Designing a minibinder against an RCC1 repeat protein

The target is an RCC1 repeat-containing protein from a Gemmatimonadota bacterium, or possibly one domain of it.

Target sequence: MPVAPDLSFTTVSAGSGHTCGVTTGGAAYCSGANGSGQLGDGTTTAHGSAEPVAGGLTFSTIDVGLAFTCGVTTGGSAYCWGNNASGQLGDGTTTARTSPVPVAGGLAFAVVRTGWTHACGVTTGGAAYCWGENRHGELGNGTTTSSSTPVQVVQ

Starting minibinder, 69 residues: QNYAEILLKKYGISANQYLDLYIIVSELAKRYDEKEAEKIFKDIIKKQYPEFKDKSAEIFKNLYKEVKQ

The two are predicted to dock like this:
């Protein structure tokens, strides 16, 4: 995120097509590819400079997948945006979103990380959940069925 | 009980570290068989997570089991 010199970032996540960061004040900014809405600015227009993520949310962390993005708010709620063809936004749908949408299920996350087309998080209680693409067992739930809502990783 | 709790207690790894390692293994499992995925995983750990290099085989075995169960 060096293209925004007036901003001080606490975290930055860089993917193959887009980059996002969270400022010291908790605002998220993204730049790069946006054909699936992965910048979260309400558009599908690519930007070479950091653009604010819509919705006024205050994030503690952010992570970028192939063509989607997830973040955790300071209150522990996960939001995702961008490509959703595999359910990787975790919002109960497979509809792409150009602005942050809450991950379903009401879980409080300490951290969320993204793969290319799936995401996983650890709750404040220490349980792991994943959502999105599962054709290779990515969600760790004993199935190979993709899920548009969080499912618990099981032993 | 899930493996994240076990890893946090047994190895002293953070939730961030658990998820990073889990995501790496899940992505490798898409592309490679178990033996090749373990080989690549060990190289990644050696370069990017050297603090875990002596435990990389055990970590891979447990995370791969979570993915392929």
């Amino acid at each position: 995120m060096p293209v925004a010199p007036d901003l001080s970032f606490t975290t930055v996540s860089a993917g193959s097509g887009h980059t996002c960061g969270v400022t010291t004040g908790g605002a998220a900014y993204c730049s790069g590819a946006n054909g699936s809405g992965q910048l979260g600015d309400g558009t599908t227009t690519a930007h070479g400079s950091a653009e604010p993520v819509a919705g006024g949310l205050t994030f503690s962390t952010i992570d970028v997948g192939l063509a989607f993005t997830c973040g955790v708010t300071t209150g522990g709620s996960a939001y995702c945006w961008g490509n959703n063809a595999s359910g990787q936004l975790g919002d109960g749908t497979t509809t792409a979103r150009t602005s942050p949408v809450p991950v379903a299920g009401g879980l409080a996350f300490a951290v969320v990380r993204t793969g290319w087309t799936h995401a996983c998080g650890v709750t404040t209680g220490g349980a792991a959940y994943c959502w999105g693409e599962n054709r290779h067992g990515e969600l760790g739930n004993g199935t190979t069925t993709s899920s548009s809502t969080p499912v618990q990783v099981v032993q | 009980q899930n493996y994240a709790e076990i890893l946090l207690k047994k190895y002293g790894i953070s939730a961030n570290q658990y998820l990073d390692l889990y995501i790496i293994v899940s992505e490798l499992a898409k592309r490679y068989d178990e033996k090749e995925a373990e080989k690549i995983f060990k190289d990644i750990i050696k370069k990017q997570y050297p603090e875990f290099k002596d435990k990389s085989a055990e970590i891979f075995k447990n995370l791969y089991k979570e993915v392929k169960q």

The target site combines nonpolar strand residues, including V111, C120 and V122, with charged R113 and E138 and glycine-rich loops. Residues numbered above 69 are the target's, and all others named here are the binder's. The structures and binding effects described are computed, not measured. Each variant is made from and compared with the working design, the best so far.

Problem: May I ask whether Y22→V is bad news for binding?

Solution: Yes, it is predicted to be very bad news. Y22, on helix 2, lies against target C120 and C130 and hydrogen-bonds to the backbone of E138 and G140. Valine has neither the reach nor the hydroxyl, and the variant has no reliable placement on the target. The starting sequence remains the working design.

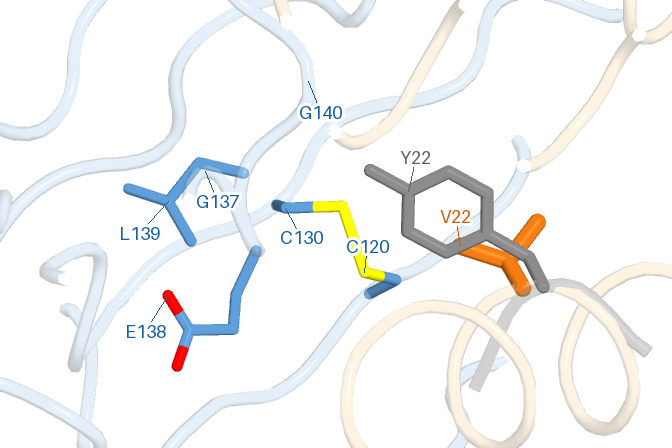
Y22→V overlaid on the earlier pose near target C120, C130, E138 and G140, with the old side chain gray, the new one orange and target residues blue. Throughout, dashed lines are the polar contacts of just the one model drawn; only those that persist from model to model count as bonds in the text.

Problem: Would Y22→L disrupt binding to the target?

Solution: Yes, predicted binding is disrupted, though less than with valine, and the edit is dropped. The pose is again uncertain. Leucine may recover some packing, but cannot supply tyrosine's hydrogen bonds.

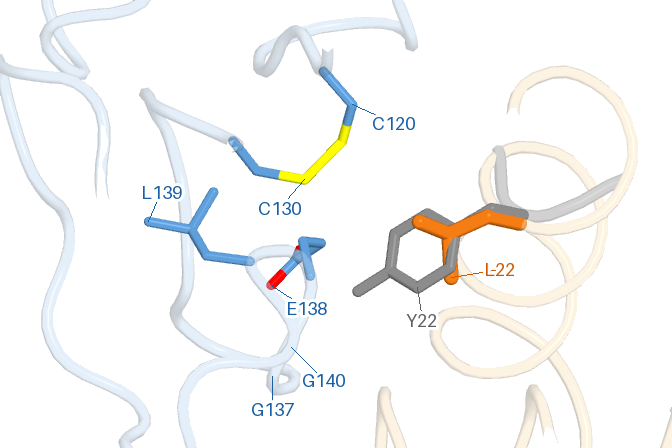
Y22→L near target C120, C130, E138 and G140.

Problem: Does L19→G/Y22→R/I23→Q weaken the interaction?

Solution: Yes, the modelled interaction weakens greatly, so none is kept. L19 nestles among target V111 to R113 and C120 to V122, while I23 meets T114, G115, H118 and C120. No dependable pose emerges. Removing one side chain and making two others more polar probably dismantles the hydrophobic center of the interface.

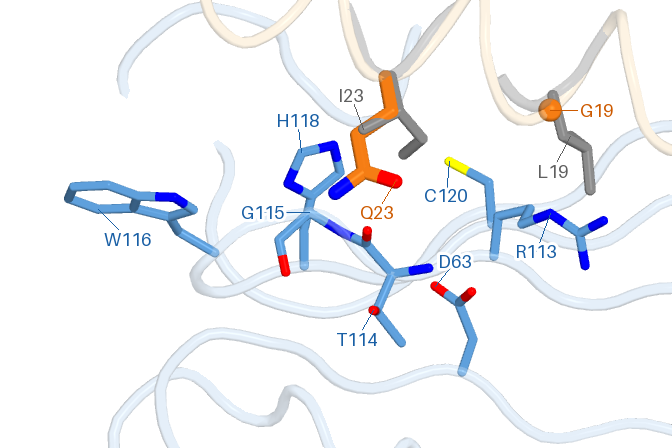
I23→Q and L19→G overlaid on the earlier pose near target R113, H118 and C120.

Problem: Should I prioritize Y22→I/E27→A/Q69→N when choosing which binders to make?

Solution: No, deprioritize it; predicted binding falls sharply. All three original residues hydrogen-bond to target backbone, E27 at W116 and Q69 at G140 and V154. Isoleucine and alanine lack polar tips, and asparagine may fall short, but the pose is unresolved and no single edit can be blamed.

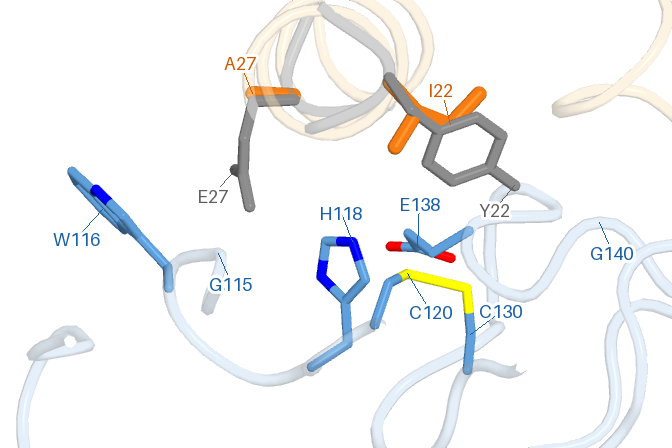
Y22→I and E27→A overlaid on the earlier pose near target W116, C120 and E138.

Problem: What is the expected affinity change for N16→Q/E27→P/K68→R?

Solution: A large predicted decrease, so the variant is discarded. N16 hydrogen-bonds to target R113, E27 holds W116, and K68 only grazes H136. Proline may distort helix 2, although no trustworthy pose confirms this and the edits are not separated.

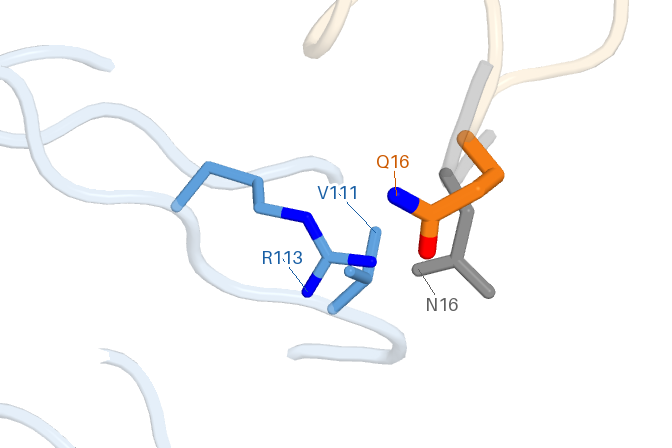
N16→Q near target V111 and R113.

Problem: If Y18→E were made, would the binder lose grip?

Solution: Yes, its predicted grip loosens greatly, and Y18 stays. The ring rests on target V122 and A128. Glutamate's position is unclear, but a charge probably suits these nonpolar neighbors poorly.

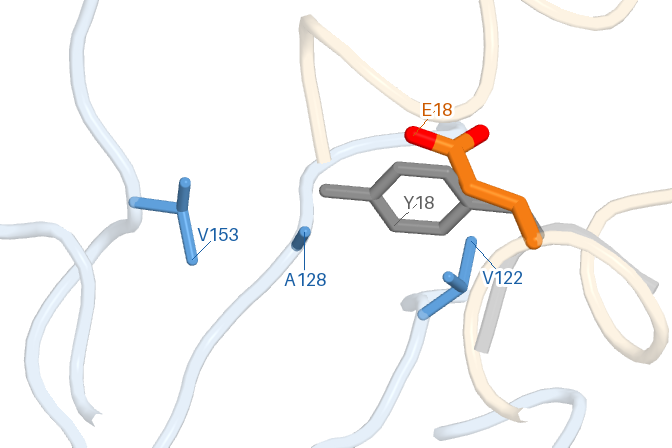
Y18→E overlaid on the earlier pose near target V122, A128 and V153.

Problem: May I ask whether Y3→L/L19→Y/V67→A is bad news for binding?

Solution: Yes, very bad news in the prediction, and none carries forward. Y3 brushes target Q155, V67 contacts G137, and L19 is closely surrounded. Tyrosine may be too bulky at 19, a guess given three edits and no credible pose.

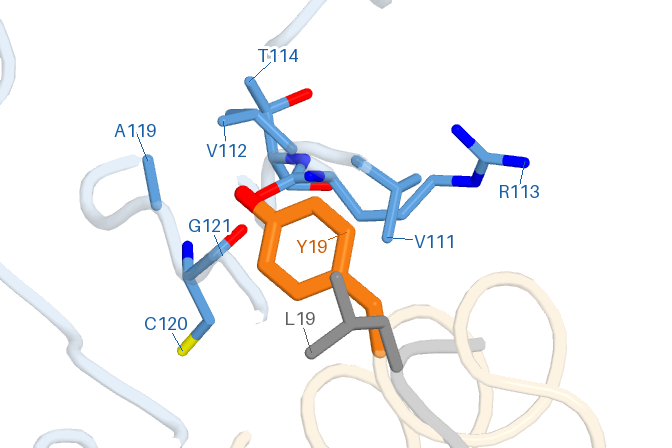
L19→Y overlaid on the earlier pose near target V111, R113 and C120.

Problem: Would K30→Y disrupt binding?

Solution: Yes, modelled binding is badly disrupted, so K30 remains. Lysine forms a salt bridge with target E138, hydrogen-bonds to T117 and leans on H136. The variant cannot be placed reliably, plausibly because a neutral ring cannot replace that charge pair.

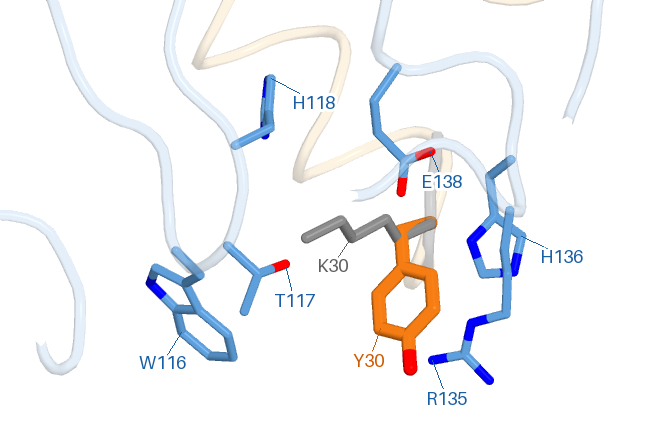
K30→Y near target T117, H136 and E138.

Problem: Does E66→D/V67→H/Q69→R weaken the interaction?

Solution: Yes, the predicted interaction weakens, and the variant is set aside. On helix 4, residue 66 shifts from target V153 to G140, while H67 keeps the G137 contact. R69 gives up glutamine's backbone hydrogen bonds and merely skims H136, and S26 loses its bond to H118. These lost bonds may explain the decline.

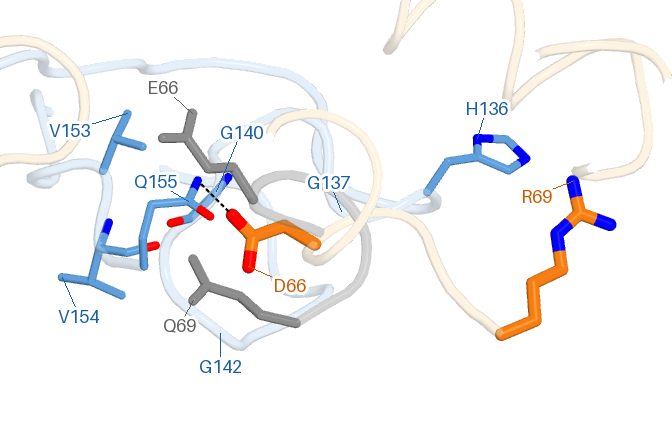
E66→D and Q69→R near target H136, G140, V153 and V154.

Problem: Should I prioritize N16→D/Y18→E/L19→S?

Solution: No, deprioritize it; computed binding falls steeply, with no settled pose. The original residues cover the target strands around V111 and V122, and serine offers less nonpolar surface than leucine. Y18→E already fares badly alone, so the other edits' effects are unknown.

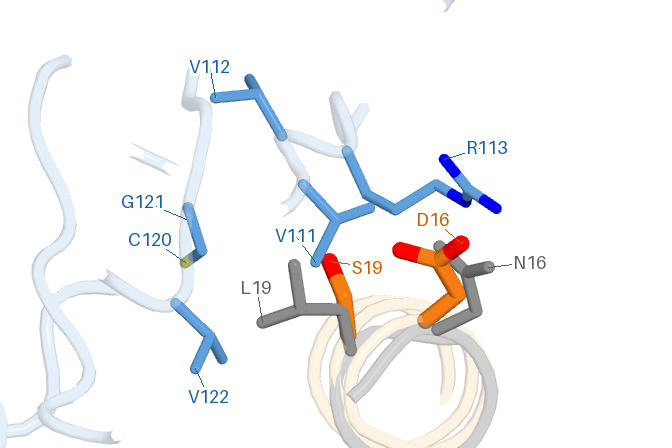
L19→S and N16→D overlaid on the earlier pose near target V111, R113 and V122.

Problem: What is the expected affinity change for Q69→R alone?

Solution: A large predicted decrease, so Q69 stays. This terminal glutamine tucks against target G142 and V154 and bonds to the G140 and V154 backbone. The new pose is uncertain, but arginine is longer and cannot accept hydrogen bonds as an amide does, which may spoil the fit.

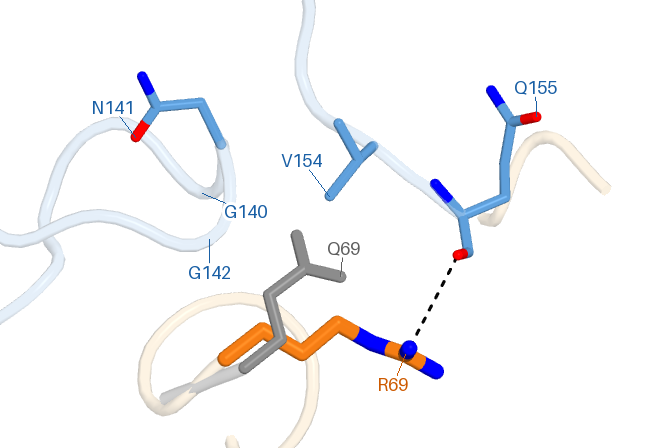
Q69→R near target G140, G142 and V154.

Problem: If A15→F were made, would the binder lose grip?

Solution: Yes, its modelled grip loosens markedly, and alanine is retained. A15 sits directly against target V122. No convincing complex results, perhaps because a phenyl ring needs far more room than a methyl group.

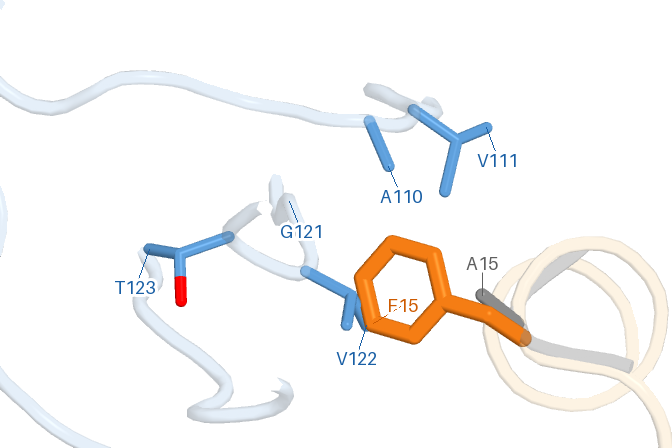
A15→F overlaid on the earlier pose near target V111, V122 and T123.

Problem: May I ask whether E27→Y is bad news for binding?

Solution: Yes, the prediction is much worse, and the edit is dropped. E27 lies along target W116 and hydrogen-bonds to its backbone. Tyrosine probably cannot match that geometry, though its placement is unresolved.

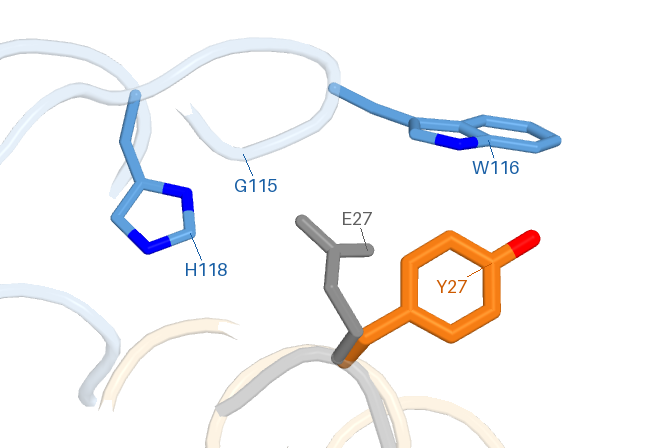
E27→Y overlaid on the earlier pose near target G115, W116 and H118.

Problem: Would L8→M disrupt binding?

Solution: No, it greatly enhances predicted binding, and the variant becomes the working design. L8, on helix 1, has no consistent target contact. Methionine just reaches V122 and G126, and binder K65 gains contact with Q155. The flexible side chain may help the helices settle, but such light contacts do not explain so large a gain.

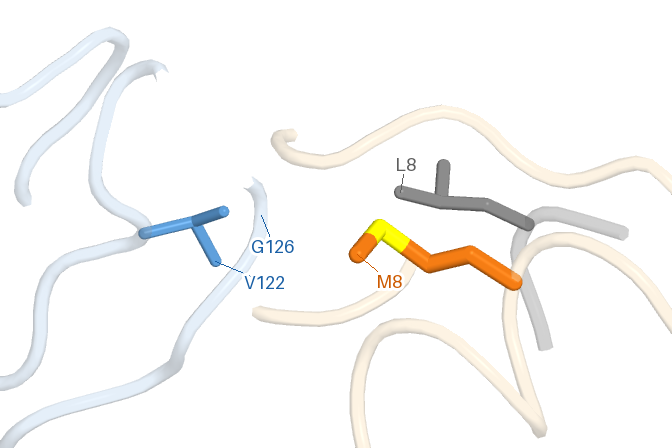
L8→M near target V122 and G126.

Problem: Does Y18→R weaken the interaction?

Solution: Yes, the computed interaction weakens severely, leaving no reliable pose, and Y18 stays. Both charges now fare badly beside target V122 and A128, suggesting that an uncharged ring matters here, either for contact or for the binder's fold.

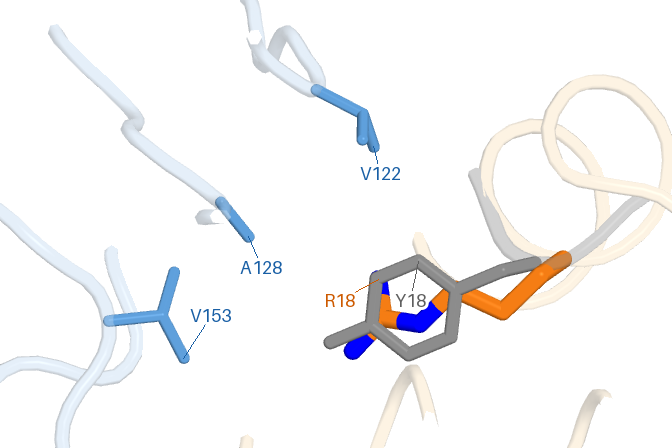
Y18→R near target V122, A128 and V153.

Problem: Should I prioritize E66→I?

Solution: Yes, prioritize it; predicted binding rises, and I66 joins the working design. Residue 66 trades target V153 for G140. Elsewhere, Y18 loses V122, Y22 loses C130, and K68 loses a backbone bond to H136. Aspartate also reached G140 in a poorer variant, so shedding charge may matter more than the contact itself.

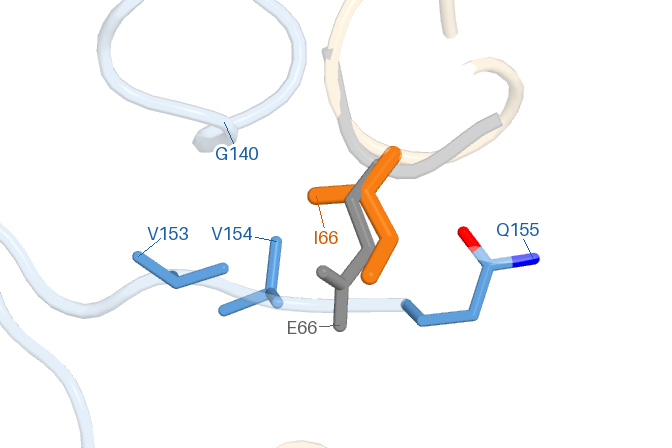
E66→I near target G140 and V153.

Problem: What is the expected affinity change for N2→H?

Solution: None to speak of is predicted, and the edit is not kept. N2, in the opening loop, touches target A127, whereas histidine finds no lasting partner. That contact seems to contribute little.

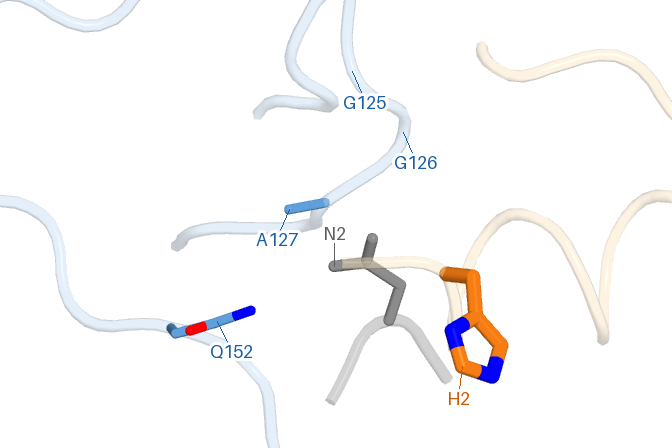
N2→H near target G126 and A127.

Problem: If N2→T/D20→E/V67→I were made, would the binder lose grip?

Solution: No, its predicted grip tightens, and all three enter the working design. T2 keeps target A127 and adds a hydrogen bond to the G126 backbone. E20 preserves the R113 salt bridge, and I67 still meets G137. E5 gains contact with G126, while Y22 regains C130 and K68 its H136 bond. The credit cannot be assigned to one edit.

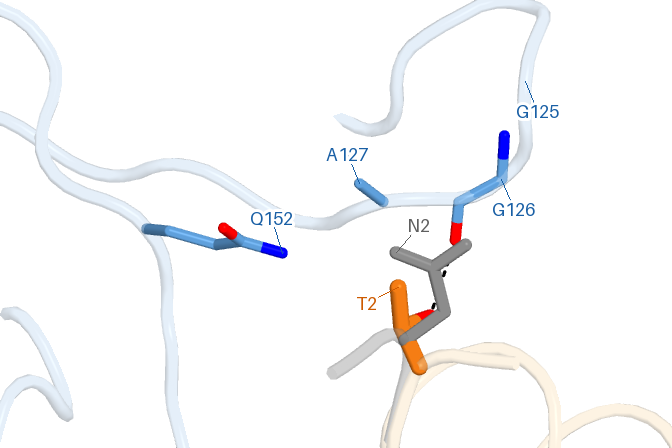
N2→T near target G126 and A127.

Problem: May I ask whether E5→Q/N16→E/E20→D is bad news for binding?

Solution: No, it is predicted to be neither good nor bad, and the working design stands. Q5 adds a hydrogen bond to the target G125 backbone, E16 loses asparagine's bond to R113, and D20 keeps the salt bridge with less packing. Gains and losses may cancel.

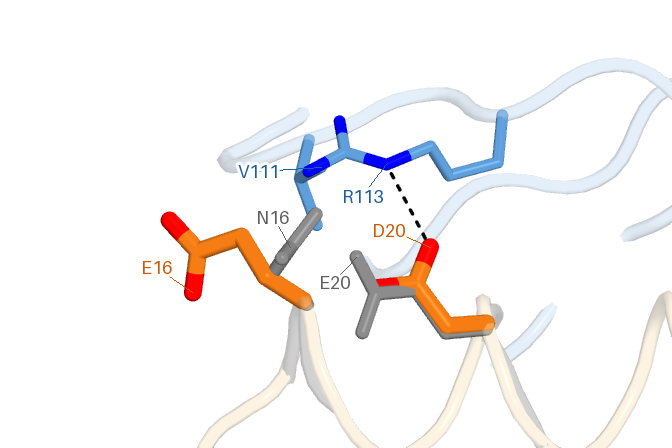
N16→E and E20→D near target V111 and R113.

The best design overall carries N2→T/L8→M/D20→E/E66→I/V67→I. Its interface is confidently modelled, and it is predicted to bind far better than the start.

Final sequence: QTYAEILMKKYGISANQYLELYIIVSELAKRYDEKEAEKIFKDIIKKQYPEFKDKSAEIFKNLYKIIKQ

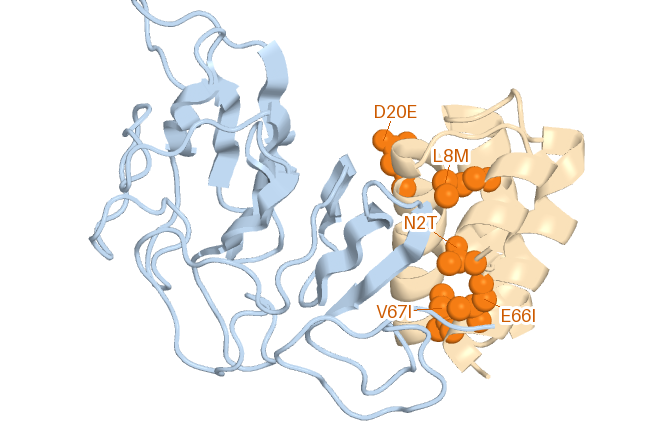
The final complex, with the target pale blue, the binder pale orange and side chains that differ from the start as orange spheres.

The predictions favor an interface carried by binder helix 2: small A15, aliphatic L19 and I23 against the target strands, and Y22 for both packing and backbone hydrogen bonds. Around these they favor tyrosine at 18, an acid at 20 for target R113, E27 for the W116 backbone, K30 for E138, and terminal Q69 for G140 and V154. Gains come at the edges, from M8 and I66 individually and from T2, E20 and I67 as a group. The predictions argue against bulk at 15, charge at 18, valine or leucine at 22, tyrosine at 27 or 30, and arginine at 69. Replacing L19 or I23 also looks risky, though that evidence comes only from combined edits.